# A nanobody against a bacterial RelE/ParE-family toxin

## The target and its site

The target is a bacterial toxin of the RelE/ParE family, the toxic half of a type II toxin-antitoxin system; the sequence used here may be one domain of it. The binder is a nanobody, a single antibody domain that makes its contacts largely through three loops, CDR1, CDR2 and CDR3. Every structure and every outcome described below was computed, and none was measured at the bench. Residues are numbered sequentially along each chain, not by an antibody scheme.

Target sequence: MELTFSKDALKFLKKLPTKDVKRVQTKILYLLNSVEQSGLVPSGELDIKALEGEWQGFLRMRVGKIRIIFAINSELDELQIHGINFRGNAYKTLSVDHAVALKIRT

Starting binder sequence: QVQLQESGGGTVQPGGSLKLSCSAAPEISEDLIGMGWFRQAPGQEREFVAGIFLRFGRTYYADSVKGRFTISRDNAMNAVYLQMNSVKAEDTAVYYCAASPILGTFRREENYDYWGQGTQVTVSS

The two are predicted to dock like this:
Amino acid sequence: MELTFSKDALKFLKKLPTKDVKRVQTKILYLLNSVEQSGLVPSGELDIKALEGEWQGFLRMRVGKIRIIFAINSELDELQIHGINFRGNAYKTLSVDHAVALKIRT
Amino acid sequence: QVQLQESGGGTVQPGGSLKLSCSAAPEISEDLIGMGWFRQAPGQEREFVAGIFLRFGRTYYADSVKGRFTISRDNAMNAVYLQMNSVKAEDTAVYYCAASPILGTFRREENYDYWGQGTQVTVSS
Repeated sequence: MELTFSKDALKFLKKLPTKDVKRVQTKILYLLNSVEQSGLVPSGELDIKALEGEWQGFLRMRVGKIRIIFAINSELDELQIHGINFRGNAYKTLSVDHAVALKIRT
Repeated sequence: QVQLQESGGGTVQPGGSLKLSCSAAPEISEDLIGMGWFRQAPGQEREFVAGIFLRFGRTYYADSVKGRFTISRDNAMNAVYLQMNSVKAEDTAVYYCAASPILGTFRREENYDYWGQGTQVTVSS
């Protein structure tokens, strides 16, 4: 399973303090390994919720004050990191976009 | 100041084997999360060959090298190796080591902050 990042997610990750970067990366790699090993999102071990409504098809993982928006694309065999933001900012950067939804469905 | 240093390049016969090495300077090695290899043949764009997550050992390969090349790391997490087996003429290129302190899409050049100067591999009959 390949790990991919949006440009905005990478930019945010590069701006985080070193301690926060290390915490986020550890959780993302744990998520990647868990999905690849078991085929399951480890929602009991990680603070993960499925998003609904305009964000349907996305999941959100919390790491302290940081929110990670991601999707699993089974057709491409990808774990896609779409956004990394502080609480509150994640909702402002994930406006409903039919073009984004179409990319996820294909 | 050299932050990544490749070695092991040279001439090899078709079907032969070669092992490349890349070491990270101590100034950067503790913070690295991934390392990889890219290559560039004359007149071509630089392309991804192989990558590894240093701490977790997960590896990725270009389709053109799967089953022939193996990326590995040393126990100290400050060096990587590219074992090249069953080499072909199309493997002739300058091989570049790359490293990143941050997760990213490791198949893409723009995700790597550190680059070696390259080592020539020539496959000739």

The site on the toxin combines two surfaces. One is helical and largely greasy, with Leu10, Leu13, Ile28, Leu29 and Leu32 exposed among the polar or charged Lys14, Lys22, Gln25, Thr26 and Glu36. The other is the strand running from Glu2 to Phe5, with Met1 just before it.

In the starting design, CDR3 of the binder lay across both surfaces. Its Leu103 sat among the target's Leu3, Phe5, Gln25, Ile28 and Leu29, and its backbone hydrogen-bonded to Gln25. Binder Ile102 covered Leu13 and Lys14, the side chain of Thr105 hydrogen-bonded to the backbone of Phe5, and Arg107 paired with Glu2. From CDR2, Phe53 and Phe56 both rested on Leu29, Arg58 bridged to Glu36, contacted Leu32 and hydrogen-bonded to Asn33, and Tyr60 touched Glu2 and hydrogen-bonded to the backbone of Met1. CDR1 contributed Ile33, against Gln25.

## The CDR3 tip and its neighbouring loops

The first step made the edit G104S, in CDR3 beside Leu103. It left the score about level with the starting design, which stayed the best design so far. The glycine had only grazed the target's Leu3, Phe5 and Leu10, whereas the serine settled against Leu10. Serine is small, which probably explains why it was accepted, but the added contact brought no clear gain.

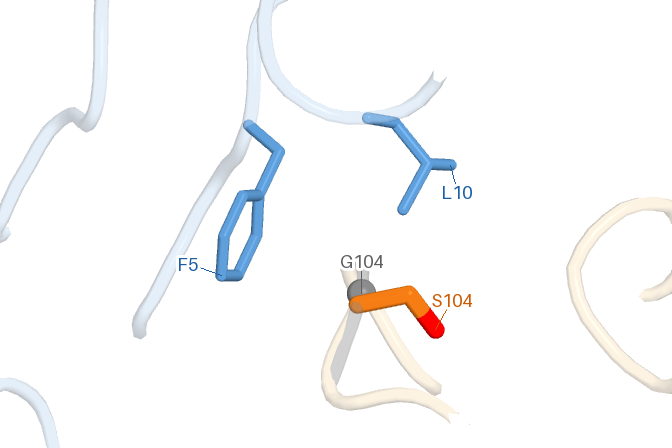
Close-up of G104S, with the target's Phe5 and Leu10 in blue, the old side chain in gray and the new one in orange. Only one of the repeated predictions is pictured each time, with dashes for its possible hydrogen bonds; the text goes by what most predictions agree on, which may be fewer bonds.

The next step, I33L, changed the CDR1 residue facing the target's Gln25. Predicted binding was essentially unchanged, and the edit was not carried forward. The contact with Gln25 thinned, and the hydrogen bond from binder Tyr60 to the Met1 backbone disappeared. Isoleucine and leucine are similar in size and greasiness, which may be why the exchange mattered so little.

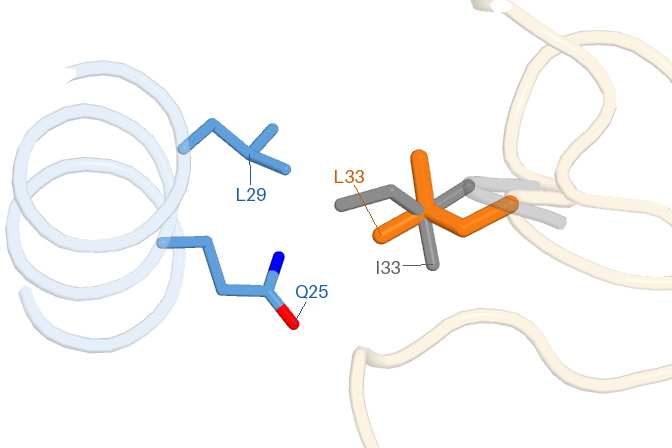
Close-up of I33L, with the target's Gln25 and Leu29.

Y60H altered the CDR2 residue at the edge of the strand. It scored below the best design so far and was set aside. Histidine kept the contact with the target's Glu2 but lost the tyrosine's hydrogen bond to the backbone of Met1. That loss may have contributed, although I33L had lost the same bond without a clear penalty, so it is not a full explanation.

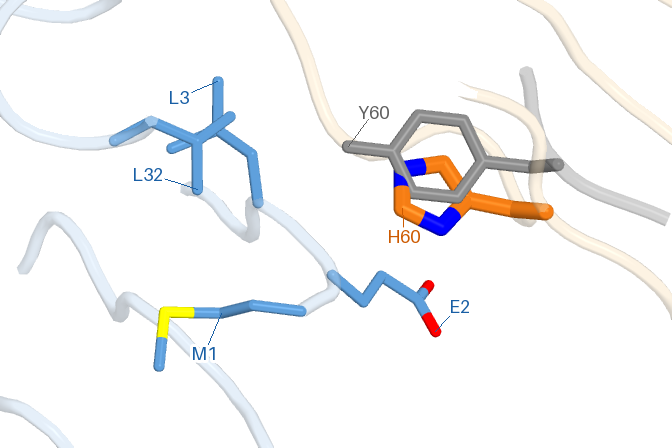
Close-up of Y60H, with the target's Met1, Glu2, Leu3 and Leu32.

The edit G104P returned to the CDR3 glycine, and it is expected to reduce affinity greatly. The starting design was retained. The model could not place this variant on the target with any certainty, so there are no new contacts to compare with the glycine's light touches on Leu3, Phe5 and Leu10. Proline is much more rigid than glycine, and the loop may no longer have been able to take up its earlier shape.

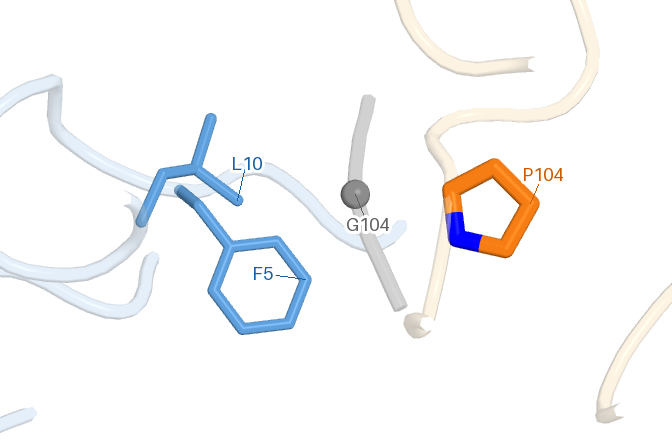
Close-up of G104P, with the target's Phe5 and Leu10.

T105R replaced the CDR3 threonine whose side chain hydrogen-bonded to the backbone of the target's Phe5. The variant is predicted to bind far more weakly, and it was dropped. Its placement was too uncertain to show what the arginine would touch. A long, charged side chain probably does not suit a spot that had held a small polar one.

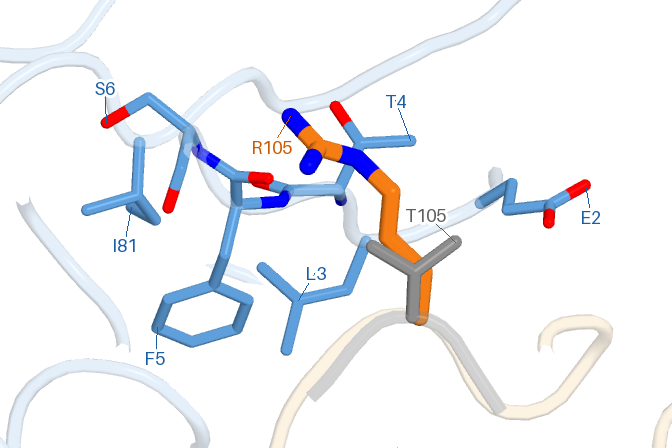
Close-up of T105R, the variant laid onto the earlier design's pose, with the target's Glu2, Leu3, Thr4, Phe5, Ser6 and Ile81.

L103M tested the leucine at the centre of CDR3. It scored below the best design so far, which was kept. Methionine still reached the target's Phe5, Gln25, Ile28 and Leu29, and the backbone hydrogen bond to Gln25 survived, but contact with Leu3 was lost, as was the bond from Tyr60 to the Met1 backbone. Methionine is greasy but more flexible than leucine, and may fill this crowded spot less well.

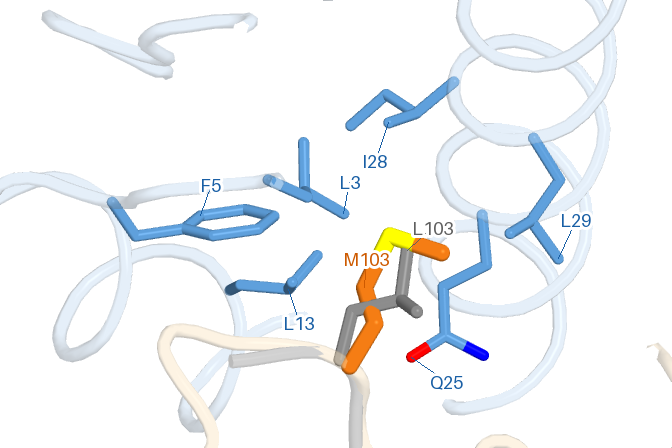
Close-up of L103M, with the target's Leu3, Phe5, Leu13, Gln25, Ile28 and Leu29.

## CDR2 over Leu29, and CDR3 along the strand

The edit F53L exchanged a CDR2 phenylalanine resting on the target's Leu29 for a smaller leucine. Predicted binding was stronger, and F53L was carried forward into the best design so far. The contacts do not account for the gain: leucine only grazed Leu29, and the hydrogen bond from Tyr60 to the Met1 backbone was gone again. A less bulky side chain may simply fit this surface more comfortably.

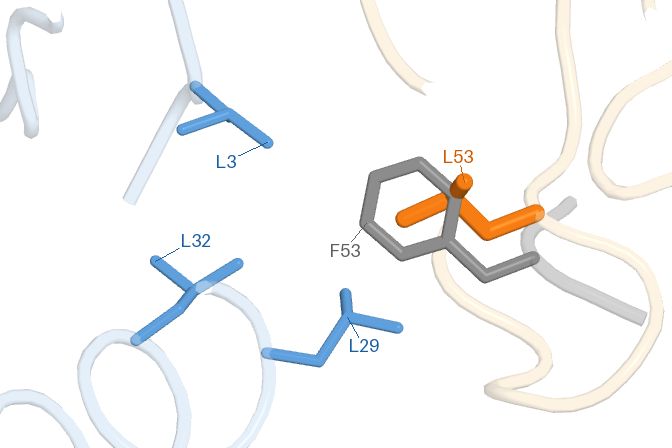
Close-up of F53L, with the target's Leu3, Leu29 and Leu32.

On this new background, T105F was tried in CDR3. It is predicted to bind much more weakly, so F53L alone remained in place. The threonine had been resting on the target's Thr4 as well as hydrogen-bonding to the Phe5 backbone. Phenylalanine kept Thr4 and added Glu2, but its side chain cannot hydrogen-bond as threonine's does, and binder Arg107 lost its close contact with Glu2. Bulk gained here probably did not repay the polar contact lost.

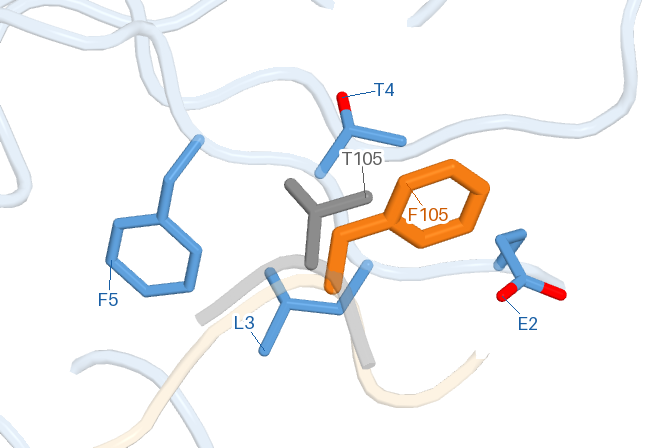
Close-up of T105F, with the target's Glu2, Leu3, Thr4 and Phe5.

G104R placed a long, positively charged side chain where the CDR3 glycine had skimmed the target's Leu3, Phe5 and Leu10. It scored far below the best design so far and was rejected. The variant could not be positioned reliably, leaving its contacts unknown. Size and charge together are the likely difficulty, since the neighbouring surface is mostly greasy and includes the positive Lys14.

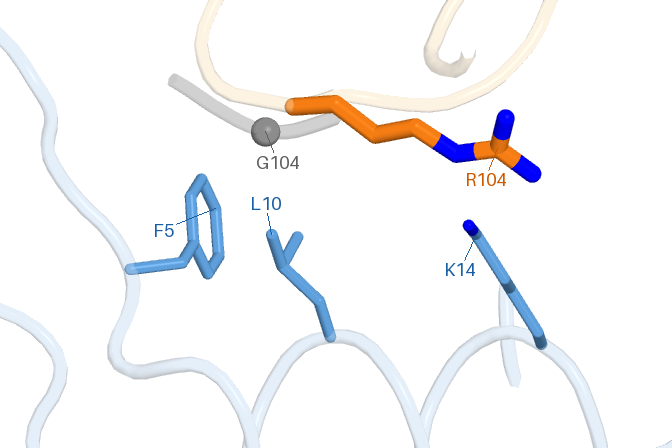
Close-up of G104R, with the target's Phe5, Leu10 and Lys14.

T105R was then repeated, this time with Leu53 in the binder. The edit is again expected to reduce affinity severely, and the best design so far did not change. As before, the arginine had no dependable placement to set against the threonine's contact with Thr4 and its hydrogen bond to the Phe5 backbone. The agreement between the two backgrounds suggests that the problem lies with arginine at this position and not with the residue at 53.

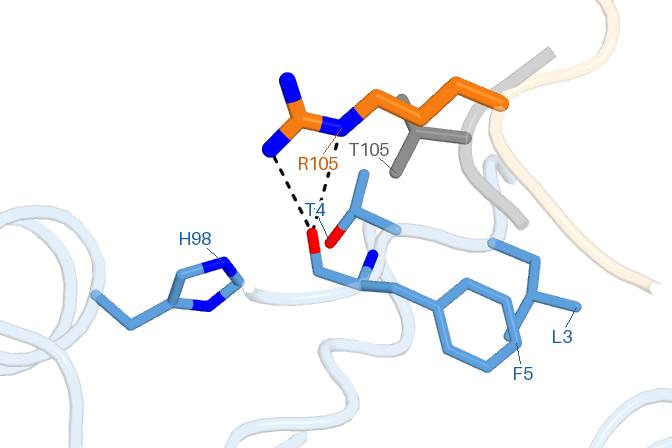
Close-up of T105R, with the target's Leu3, Thr4, Phe5 and His98.

## The helical face, from Leu29 to Leu32

F56I changed the other CDR2 phenylalanine that rested on the target's Leu29. It scored above the best design so far and was kept, joining F53L. Isoleucine touched both Leu29 and Leu32. Elsewhere, binder Asp31 formed a salt bridge with Lys22, and binder Ile33 and Arg55 came to rest on Leu29, while Arg58 gave up Leu32 and binder Asp113 lost its salt bridge with Lys14. A compact greasy residue may let the loops sit closer to the helix, though the contacts cannot show which change mattered most.

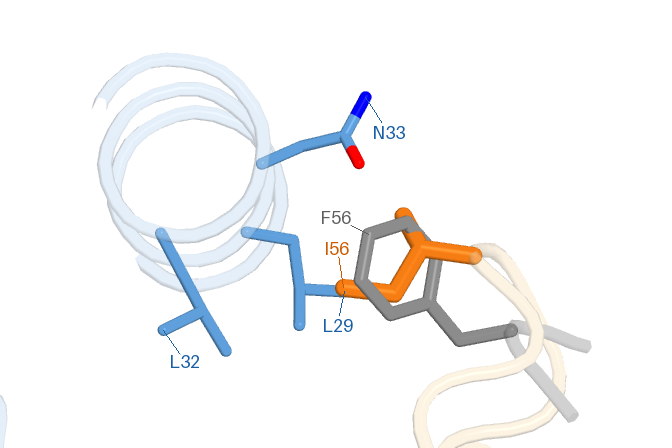
Close-up of F56I, with the target's Leu29, Leu32 and Asn33.

With both CDR2 edits present, L103I was tried in CDR3. Predicted binding was weaker, and Leu103 was retained. The listed contacts offer no reason: isoleucine met the same Leu3, Phe5, Gln25, Ile28 and Leu29, kept the backbone hydrogen bond to Gln25, and even accompanied a firmer contact between binder Leu53 and Leu29. The branching of the side chain differs, and the fit may be sensitive to that.

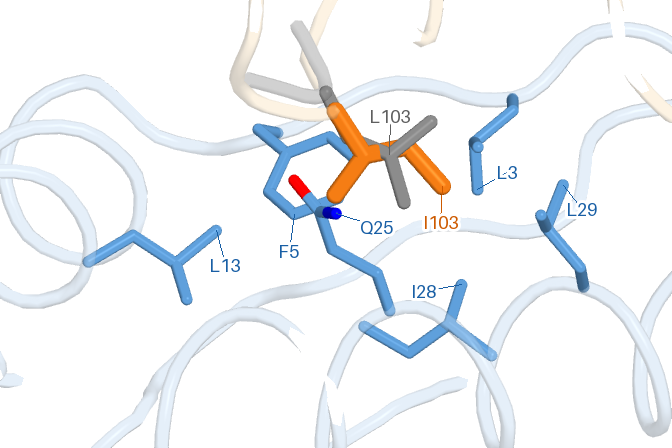
Close-up of L103I, with the target's Leu3, Phe5, Leu13, Gln25, Ile28 and Leu29.

R55E reversed the charge of a CDR2 residue lying against the target's Leu29. The variant is predicted to bind more weakly and was not adopted. Glutamate still touched Leu29, but the neighbouring Ile56 lost its contact with Leu32. That lost greasy contact may be part of the cost; the role of the charge itself is unclear.

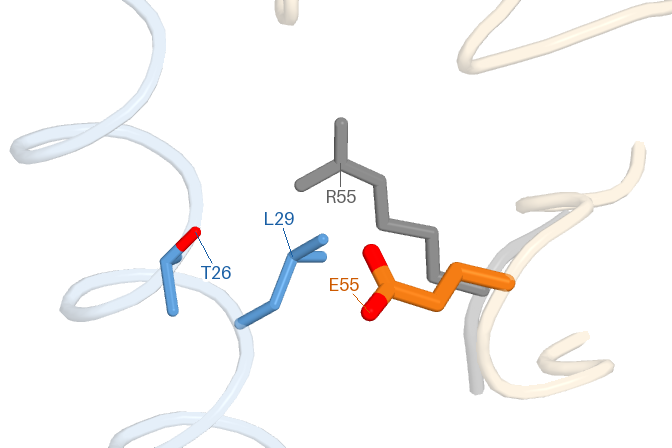
Close-up of R55E, with the target's Thr26 and Leu29.

T105V kept roughly the size of threonine but removed its hydroxyl group. It scored below the best design so far, and the threonine stayed. Valine only brushed the target's Phe5, without the hydrogen bond to its backbone or the contact with Thr4. Binder Ile56 gained Asn33, while Ile33 lost Gln25. Because the two side chains are so alike in size, the missing polar group is a plausible cause.

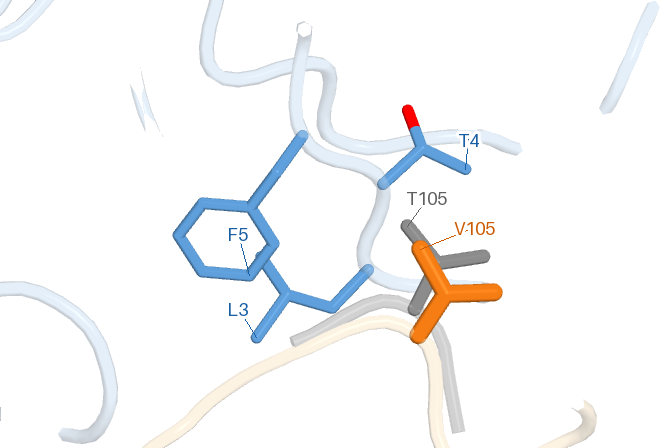
Close-up of T105V, with the target's Leu3, Thr4 and Phe5.

L53V shortened the CDR2 leucine that lightly touched the target's Leu29 and Leu32. This edit is expected to reduce affinity by a wide margin, and it was discarded. Valine itself rested more firmly on Leu29, yet binder Ile56 lost both Leu29 and Leu32. The smaller residue may have let the loop settle in a way that cost its neighbour those contacts.

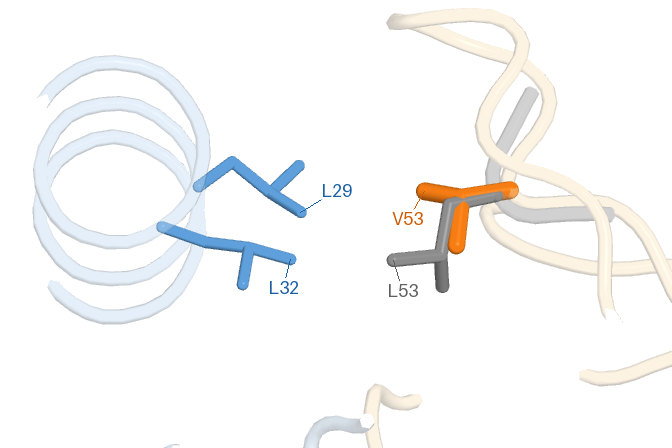
Close-up of L53V, with the target's Leu29 and Leu32.

## The CDR1 edge and the CDR3 centre

E30A removed a charged side chain from CDR1. It made no clear difference to the score, and the best design so far was left as it was. Neither glutamate nor alanine had a steady contact with the target, which fits the flat result.

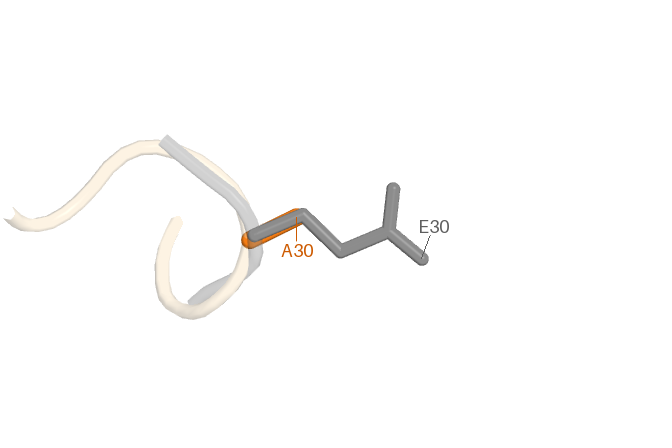
Close-up of E30A, where no target residue is close enough to be drawn.

G104S was tried again, now alongside Leu53 and Ile56. It scored on a par with the best design so far and was not carried forward. Serine once more rested on the target's Leu10, where glycine had only grazed Leu3, Phe5 and Leu10. The hydrogen bond from Tyr60 to the Met1 backbone returned, but binder Ile102 lost Lys14. A small side chain again appears to be tolerated here without clear benefit.

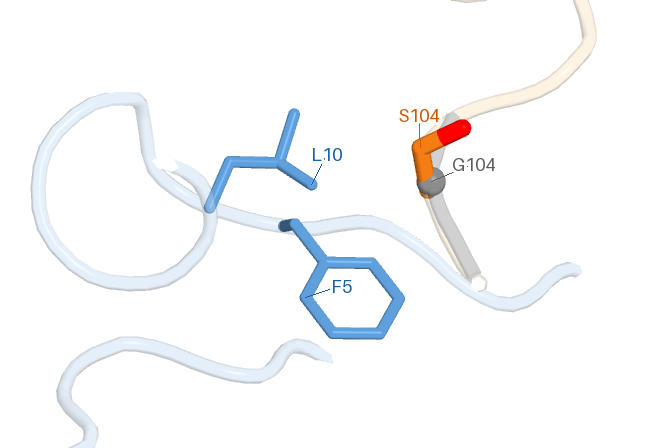
Close-up of G104S, with the target's Phe5 and Leu10.

L103Y put a large aromatic residue with a polar tip at the centre of CDR3. It is predicted to bind far more weakly, and Leu103 was kept. No trustworthy placement emerged, so the fate of the leucine's contacts with Leu3, Phe5, Gln25, Ile28 and Leu29 cannot be read. Tyrosine is probably too large for a position already enclosed by so many target residues.

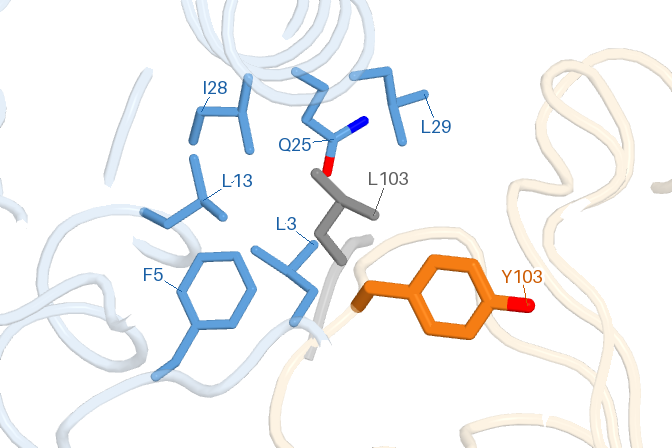
Close-up of L103Y, the variant laid onto the earlier design's pose, with the target's Leu3, Phe5, Leu13, Gln25, Ile28 and Leu29.

## The resulting complex

The overall best design carries two edits, F53L and F56I, and scores far above the starting design. Its interface was modelled with confidence. Compared with the start, Asp31 now pairs with the target's Lys22, Ile33 and Arg55 reach Leu29, and Ile56 spans Leu29 and Leu32. Arg58 keeps its salt bridge with Glu36 and now hydrogen-bonds to the backbone of Met1, while Tyr60 retains only its contact with Glu2.

Final binder sequence: QVQLQESGGGTVQPGGSLKLSCSAAPEISEDLIGMGWFRQAPGQEREFVAGILLRIGRTYYADSVKGRFTISRDNAMNAVYLQMNSVKAEDTAVYYCAASPILGTFRREENYDYWGQGTQVTVSS

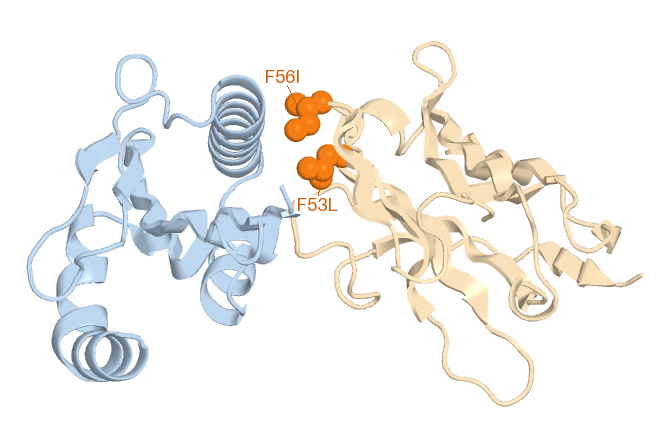
The whole final complex, with the target in pale blue, the binder in pale orange and the side chains that differ from the start as orange spheres.

## What this target wants from a binder

The predictions favor a greasy centre of closely fitted, medium-sized side chains. At binder position 103, leucine scored above methionine, isoleucine and tyrosine, so this spot among Leu3, Phe5, Gln25, Ile28 and Leu29 seems to need a particular shape as well as greasiness. On the CDR2 side, leucine at 53 did better than either phenylalanine or valine, and isoleucine at 56 did better than phenylalanine, the only alternative tried there. More aromatic surface over Leu29 was not an advantage at either position.

Beside the strand, position 105 favors threonine, a small side chain that can hydrogen-bond to the backbone of Phe5. Valine, phenylalanine and arginine all scored lower, arginine on two backgrounds. Position 104 calls for something small and flexible: glycine and serine were equivalent, while proline and arginine were strongly disfavored.

Around this core, the modelled charges complement the target's: Asp31 faces Lys22, Arg58 faces Glu36, and Arg107 faces Glu2. These pairs were not tested by direct edits, so keeping them is a sensible default and not a demonstrated need. Arginine was preferred to glutamate at 55, and tyrosine to histidine at 60, though the hydrogen bond from Tyr60 to Met1 came and went without tracking the score. Leucine could replace isoleucine at 33 in the starting design without clear change, and position 30, which lacks steady contact, appears free to vary.

The choices to avoid, as far as these predictions go, are bulk or rigidity at 104, loss of the small polar group at 105, and any casual replacement of Leu103. A broader lesson is that counting contacts is not enough: F53L touched the target less and scored higher, while L103I kept every contact of the leucine and scored lower.